# Mutating a minibinder against an anti-anti-sigma factor

The binder covers a mostly helical surface on the anti-anti-sigma regulatory factor of Methylogaea oryzae, where leucine, methionine and phenylalanine side chains lie among arginines and glutamines. It is a 73-residue minibinder that meets this surface with its β-strands and loops.

Target sequence: MGFIGRISKFESADKNTLFVRVHSRFDFRLQREFRAACHVRRYRRYVIDLGGIDCIDSAALGMLMLLYRHAGEDRRAIALIQCGSEVLEILRIARFGQFFEIAGLDAPGERSEDRSLCFAV

Starting binder: DDNYFAFLKIIPFNYKGKKVTILILRTFNEDDPDKETLDLFISIDDKDSYQSIAKVNNFDEAISVIKRVLESL

This is the structural model for those sequences.
Amino acid sequence: MGFIGRISKFESADKNTLFVRVHSRFDFRLQREFRAACHVRRYRRYVIDLGGIDCIDSAALGMLMLLYRHAGEDRRAIALIQCGSEVLEILRIARFGQFFEIAGLDAPGERSEDRSLCFAV
Amino acid sequence: DDNYFAFLKIIPFNYKGKKVTILILRTFNEDDPDKETLDLFISIDDKDSYQSIAKVNNFDEAISVIKRVLESL
């Protein structure tokens, strides 16, 4: 029995932004799929939707750091959005706000229920 | 090149009355899993940015570098 996919992706109309949503556990087993989705080329911006996961581990954090390097080590290049409270706690402990824009840290319209993206980290 | 696997460990602790956090980014290539790189970062107190302190190739070297940096505090 095969899965259709554990990661969804699509590009913005101008092809400068890659949107990615993780649908399954964000752990070691996704390393190849995540790399294949995100590292095929360099985008000006990445929006990583983590709304479908309830935890984040050392492999997921590693995958995000490799993406940061791939994107040119630019804090503005990658947004992590729709992060749940447990994910936000781990990202805060790791102080990932200096590497990523993170949605949900007291920013208007960044709650998981909002369709608009507004980032403040 | 782009076939690296990565794991990030976050090690927070108190040292000399300060909150210290060590990041260890371990990467290895699928084609040669016995060869790894450990990138080491340190942050002291919640207000400091991470500072890269070393790239090493095994945990023993990482511990040695971390100890040396901590002793300089």

All structures and binding outcomes here are predicted rather than measured. Each design mutates the template, the best binder so far, and is compared with it.

## Design 1: Phe7→Leu/Leu23→Ile/Tyr50→Phe

Binder Phe7 rests on the target's Phe28, Ser58 and Ala59, and Leu23 on its Phe99. Binder Tyr50 lies against target Ala94, Arg95, Gln98 and Phe99, hydrogen bonding to the Ala94 backbone.

The combination is expected to hurt badly, and no reliable complex emerges. Although conservative, these mutations remove an aromatic ring and a bonding hydroxyl, either of which could matter.

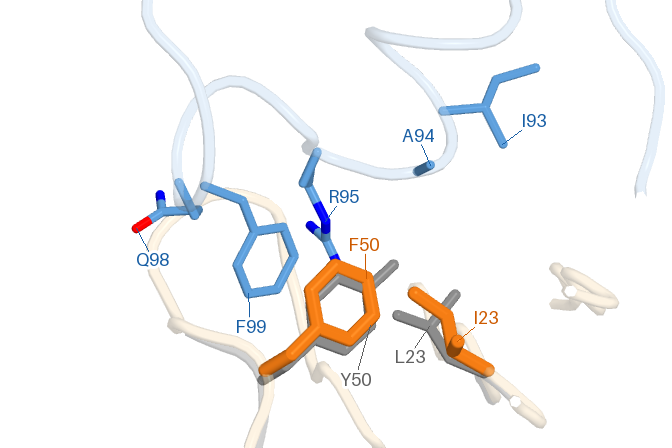
Tyr50→Phe and Leu23→Ile near target Ala94, Arg95 and Phe99, with old side chains gray, new ones orange and target residues blue. In every panel, a dashed line is a polar contact in that particular model; the description keeps to bonds found in a majority of the models.

## Design 2: Phe7→Lys/Leu25→Phe/Asp48→Phe

Phe7 covers the target's Phe28 patch, Leu25 meets its Met65, and Asp48 grazes its Arg95. These mutations are expected to hurt severely, leaving the binding mode uncertain. Lysine brings charge to a largely nonpolar patch, and a ring at position 25 may crowd the methionine.

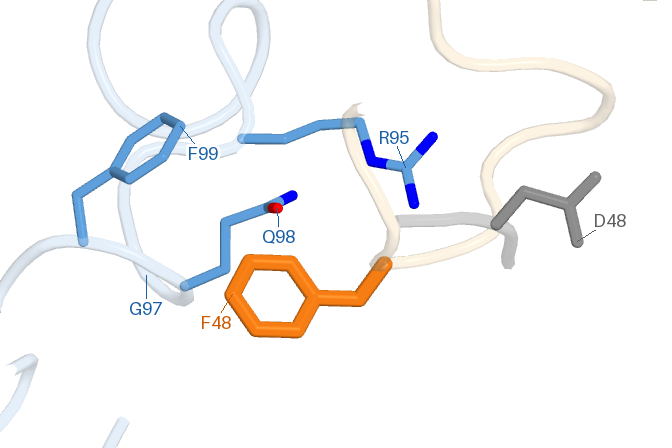
Asp48→Phe beside target Arg95, Gln98 and Phe99.

## Design 3: Ala6→Glu/Leu25→Ala/Asp39→Phe

Ala6 sits against target Gly62 and Leu66, its backbone bonded to target Gln31. Leu25 touches the target's Met65, and Asp39 forms a salt bridge with its Arg69.

This set is expected to hurt greatly, and the binder cannot be placed with confidence. Possible causes include a buried carboxylate, reduced hydrophobic packing and the missing salt bridge.

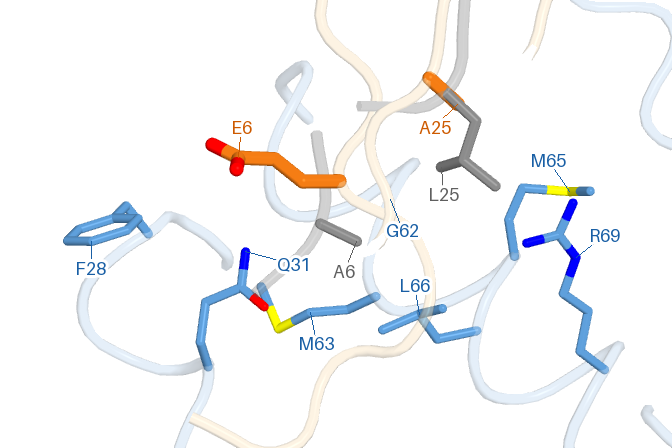
Ala6→Glu and Leu25→Ala with target Gly62, Met65 and Leu66.

## Design 4: Ser49→Pro

Ser49, in a binder loop, only brushes target Arg95 and Gln98. Proline is expected to help, and it enters the template. It makes just a glancing contact with Gln98, so contacts do not explain the gain; its ring may restrict the loop to a useful shape.

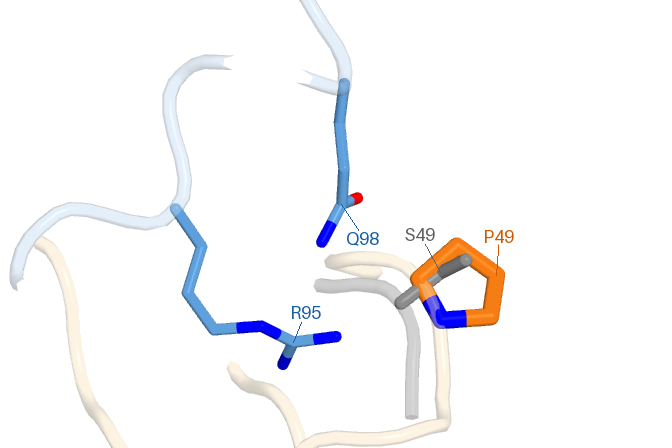
Ser49→Pro near target Arg95 and Gln98.

## Design 5: Phe5→Asn/Ala6→Leu/Ser43→Glu

Phe5 leans on target Gln31 and Arg32, Ala6 faces target Gly62 and Leu66, and Ser43 hydrogen bonds to target Arg95. Together the mutations are expected to hurt heavily, with no convincing docked arrangement. A helix glycine allows a close approach that leucine may obstruct, though the other mutations could contribute.

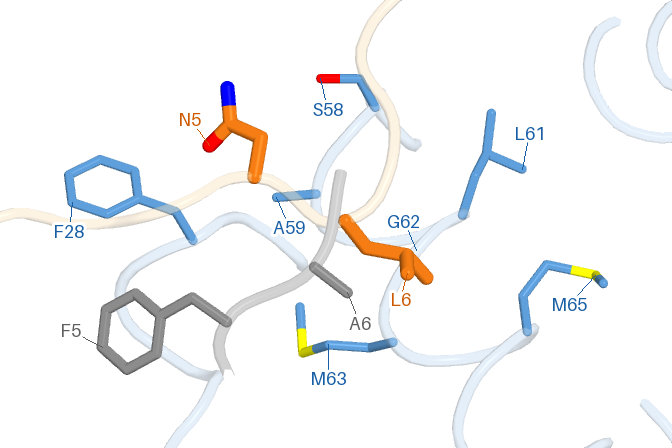
Ala6→Leu and Phe5→Asn with target Phe28, Gly62 and Met65.

## Design 6: Tyr4→Trp/Leu8→Ala/Thr21→Val

Tyr4 bonds through its backbone to target Arg35. Leu8 shares a main-chain hydrogen bond with the target's Ser58 and touches its Leu61, Met65 and Phe96, while Thr21 has no lasting contact.

The trio is expected to help, and all three are carried forward. Trp4 and Ala8 preserve the backbone bonds, though Ala8 now packs only against Leu61. Val21 meets target Arg95, which gains a bond to the binder's Lys19 backbone and loses one to its Asp46 backbone. Binder Leu23 shifts from target Phe99 to Phe96. The smaller alanine may let the sheet settle differently, but no single mutation can be credited.

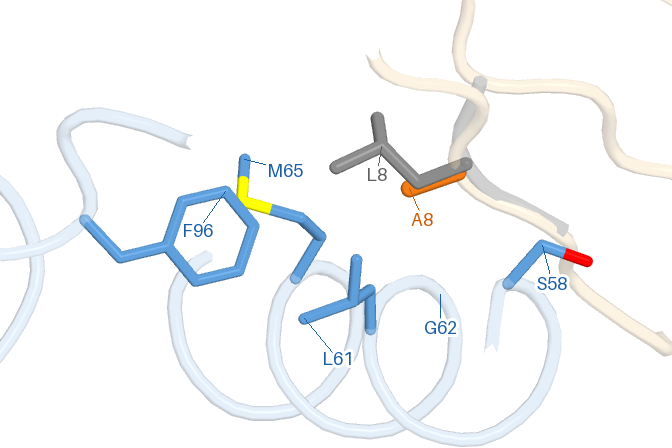
Leu8→Ala among target Ser58, Leu61, Met65 and Phe96.

## Design 7: Ser43→Asn/Asp48→Phe/Ser64→Lys

Ser43 bonds to target Arg95 through both backbone and side chain. Asp48 skims target Gln98, and Ser64, in the binder's helix, has no steady partner on the target.

These mutations are expected to help, and the design becomes the template. Asn43 keeps both bonds, packs against Arg95 and adds a bond to Gln98, on which Phe48 now rests. Binder Asp46 trades its Arg95 salt bridge for packing there and a bond to Gln98. Binder Leu23 regains target Phe99, while binder Asp45 loses a backbone bond to Arg95. Fuller engagement of Gln98 plausibly explains the joint gain.

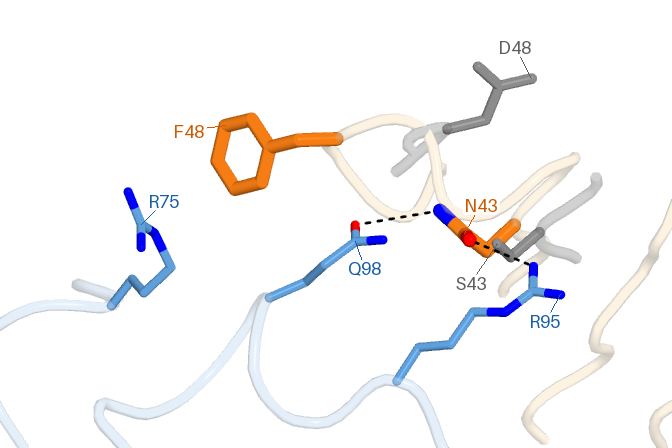
Ser43→Asn and Asp48→Phe with target Arg75, Arg95 and Gln98.

## Design 8: Ala6→Val/Lys47→Glu/Ile63→Lys

Ala6 lies on target Gly62 and Leu66, Lys47 scarcely reaches target Gln98, and the binder's helical Ile63 makes no steady target contact. The set is expected to hurt sharply, and no dependable complex is predicted. Branched valine may be too wide opposite the glycine, or Lys63 may destabilize the binder's own fold.

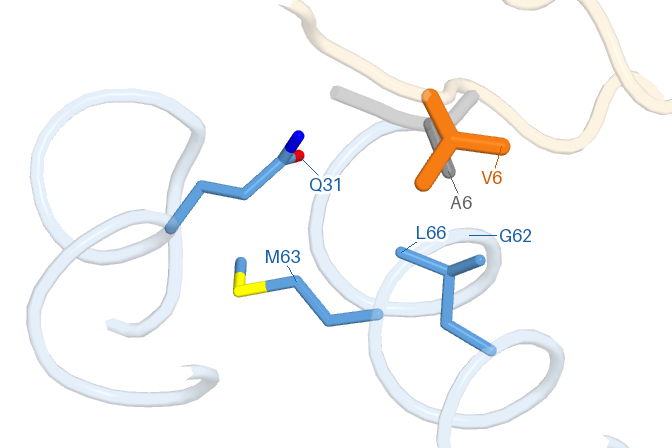
Ala6→Val facing target Gln31, Gly62 and Leu66.

## Design 9: Lys47→Glu

Lys47, at the fringe of target Gln98, now changes alone. Predicted binding is essentially unchanged, and the template keeps lysine. Glutamate is just as peripheral, which points to Ala6→Val, Ile63→Lys or both as the trouble in design 8.

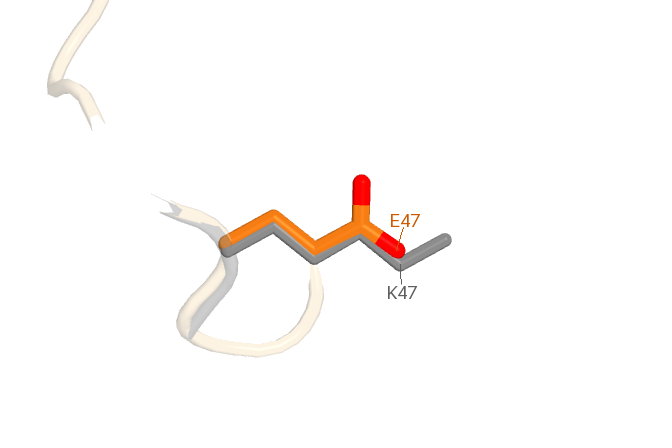
Lys47→Glu, with no target residue near enough to draw.

## Design 10: Ala8→Ser/Asp39→Thr/Lys47→Leu

Ala8 bonds to the target's Ser58 backbone and touches its Leu61, Asp39 pairs with its Arg69, and Lys47 brushes its Gln98. Changing all three is expected to hurt badly, leaving no trustworthy placement. A hydroxyl may be poorly accommodated against leucine, and neutral threonine cannot replace the salt bridge.

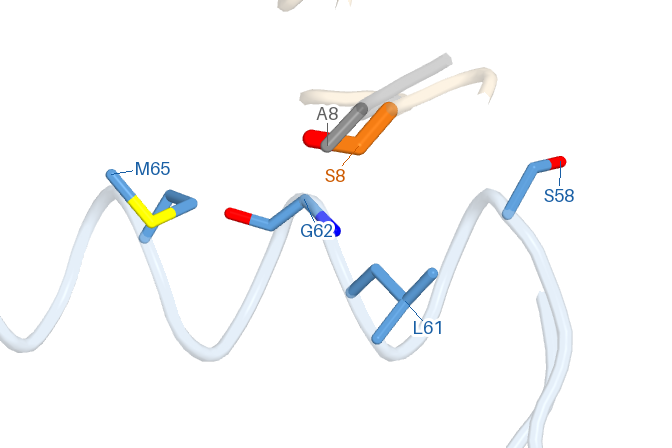
Ala8→Ser beside target Ser58, Leu61 and Met65.

## Design 11: Asp2→Tyr/Phe5→Pro/Pro12→Phe

The Asp2 backbone bonds to target Arg35, Phe5 spans target Phe28, Gln31 and Arg32, and Pro12 touches target Ile93. This combination is expected to hurt greatly, and the complex is poorly defined. Proline at position 5 is one suspect, since it removes both an aromatic face and a backbone NH from the first strand.

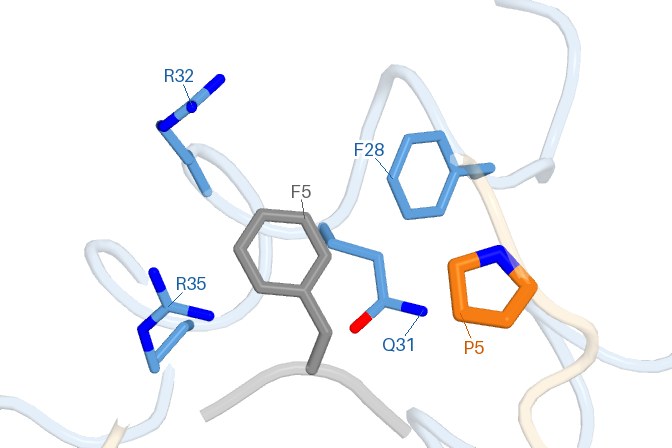
Phe5→Pro with target Phe28, Gln31, Arg32 and Arg35.

## Design 12: Phe7→Glu/Lys19→Met/Lys55→His

Phe7 covers target Phe28, Ser58 and Ala59, the Lys19 backbone bonds to target Arg95, and Lys55 has no persistent contact. The mutations are expected to hurt. Glu7 retains only Ser58, Met19 hardly reaches Arg95, and binder Phe48 and Tyr50 stop packing against target Gln98. Both patches appear to loosen, so the cause may be shared.

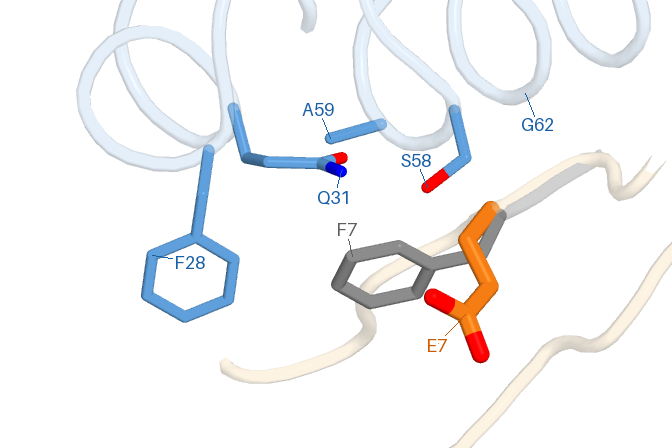
Phe7→Glu near target Phe28, Ser58 and Ala59.

## Design 13: Glu30→Leu

From a binder loop, Glu30 forms a salt bridge with target Arg32. Leucine here is expected to hurt. It only grazes the arginine, and binder Leu23 also loses target Phe96. As a lone mutation, it suggests that the charge pair provides something a hydrophobic side chain cannot.

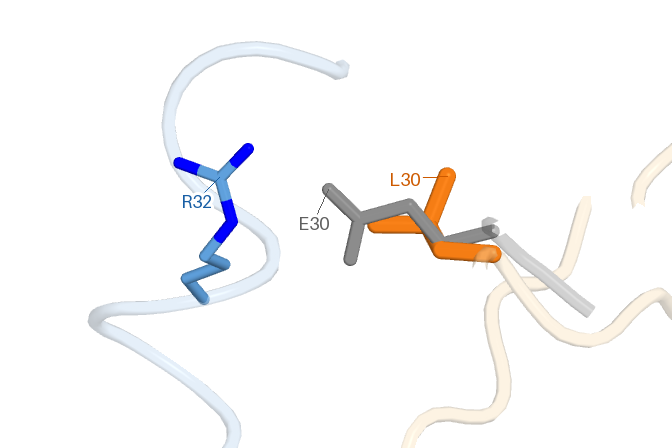
Glu30→Leu beside target Arg32.

## Design 14: Asp46→Gly

Asp46 lies against target Arg95 and hydrogen bonds to target Gln98. Removing its side chain is expected to hurt. Glycine makes little contact with either, binder Asn43 loses its backbone bond to Arg95, and binder Tyr50 no longer packs against Gln98. The aspartate probably helps organize a loop that glycine leaves more flexible.

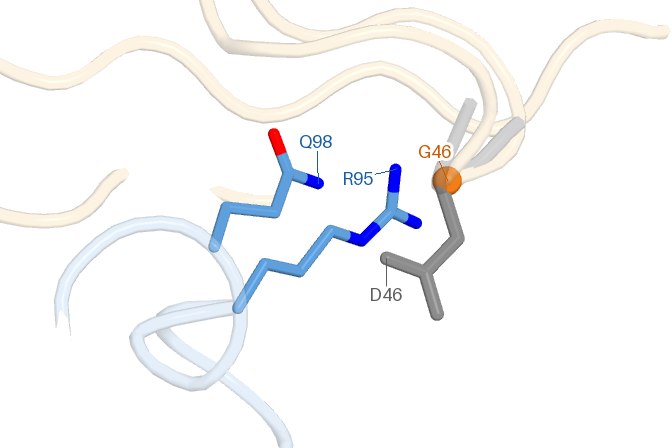
Asp46→Gly with target Arg95 and Gln98.

## Design 15: Ala8→Ile/Asn43→Tyr/Phe48→Ser

Ala8 meets target Ser58 and Leu61, Asn43 bonds to target Arg95 and Gln98, and Phe48 rests on that glutamine. These replacements are expected to hurt severely, yielding no credible bound structure. Size alone at position 8 is a weak explanation, since earlier templates accommodate leucine. Isoleucine's branching near the backbone, or disruption around Gln98, seems more plausible.

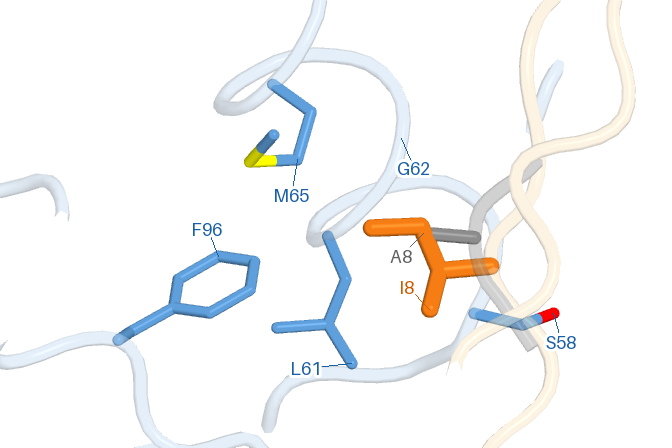
Ala8→Ile among target Ser58, Leu61, Met65 and Phe96.

## Design 16: Asn29→Asp

Asn29, on the binder's second strand, has no steady target contact. Aspartate is expected neither to help nor to hurt, so the template stands. It too stays off the target, and new contacts from binder Phe5 to target Arg35 and binder Phe48 to target Arg75 bring no evident benefit.

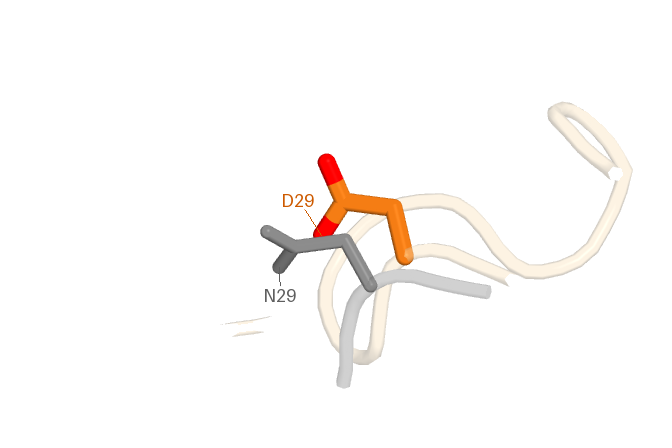
Asn29→Asp, with no target residue within drawing range.

## Design 17: Phe7→His

Phe7, lying on target Phe28, Ser58 and Ala59, is now mutated by itself. Histidine is expected to hurt. It keeps the latter two contacts and hydrogen bonds to Ser58, but loses Phe28.

Elsewhere, binder Asp46 gains a salt bridge to target Arg95, while binder Trp4, Leu23 and Asn43 lose links to target Arg35, Phe96 and Gln98, respectively. The new polar interactions apparently do not make up for these losses.

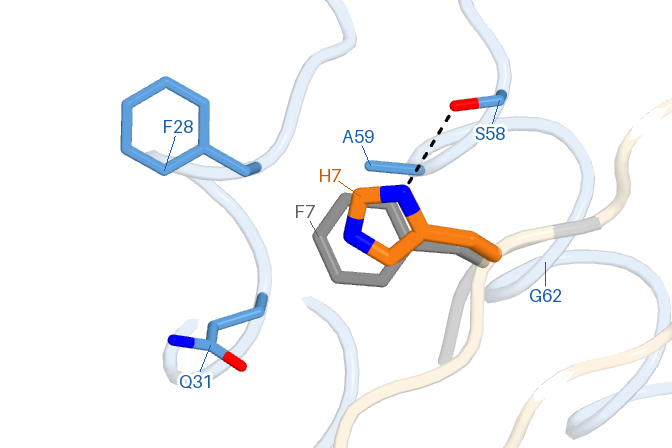
Phe7→His near target Phe28, Ser58 and Ala59.

## What the target wants from a binder

The best binder is design 7, carrying Tyr4→Trp/Leu8→Ala/Thr21→Val/Ser43→Asn/Asp48→Phe/Ser49→Pro/Ser64→Lys. It is predicted to bind far better than the start, with a confidently modelled interface.

Final binder: DDNWFAFAKIIPFNYKGKKVVILILRTFNEDDPDKETLDLFINIDDKFPYQSIAKVNNFDEAIKVIKRVLESL

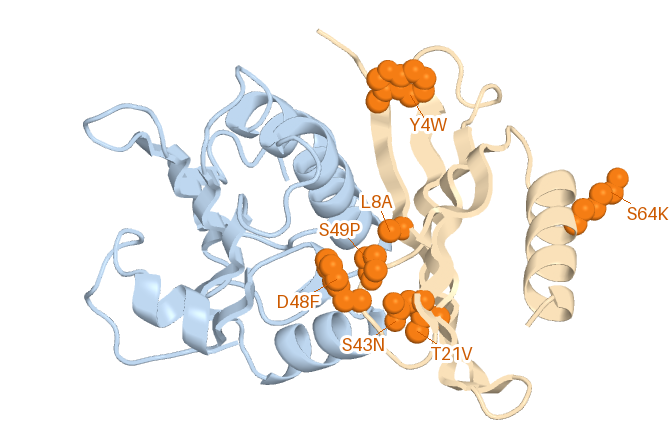
The final complex, with the target pale blue, the binder pale orange and side chains that differ from the start as orange spheres.

The predictions favor a first strand with backbone bonds to target Gln31 and Ser58 and alternating aromatic and small side chains: Phe5, Ala6, Phe7 and Ala8. The case is clearest for Phe7, whose nonpolar ring reaches target Phe28. Binder Leu23 and Leu25 extend the hydrophobic cover over target Phe96, Phe99 and Met65.

Around this center, they favor acidic binder residues at 30 and, less certainly, 39, opposite target Arg32 and Arg69. Target Arg95 and Gln98 are best served by hydrogen bonds and packing from binder Asn43, Asp46, Phe48 and Tyr50, with Pro49 perhaps steadying the loop. Binder positions 29 and 47 tolerate an acid.

The predictions argue against polar replacements at binder position 7, leucine at 30 and glycine at 46. Larger residues at 6 and proline at 5 also look risky, although each appears only alongside other mutations.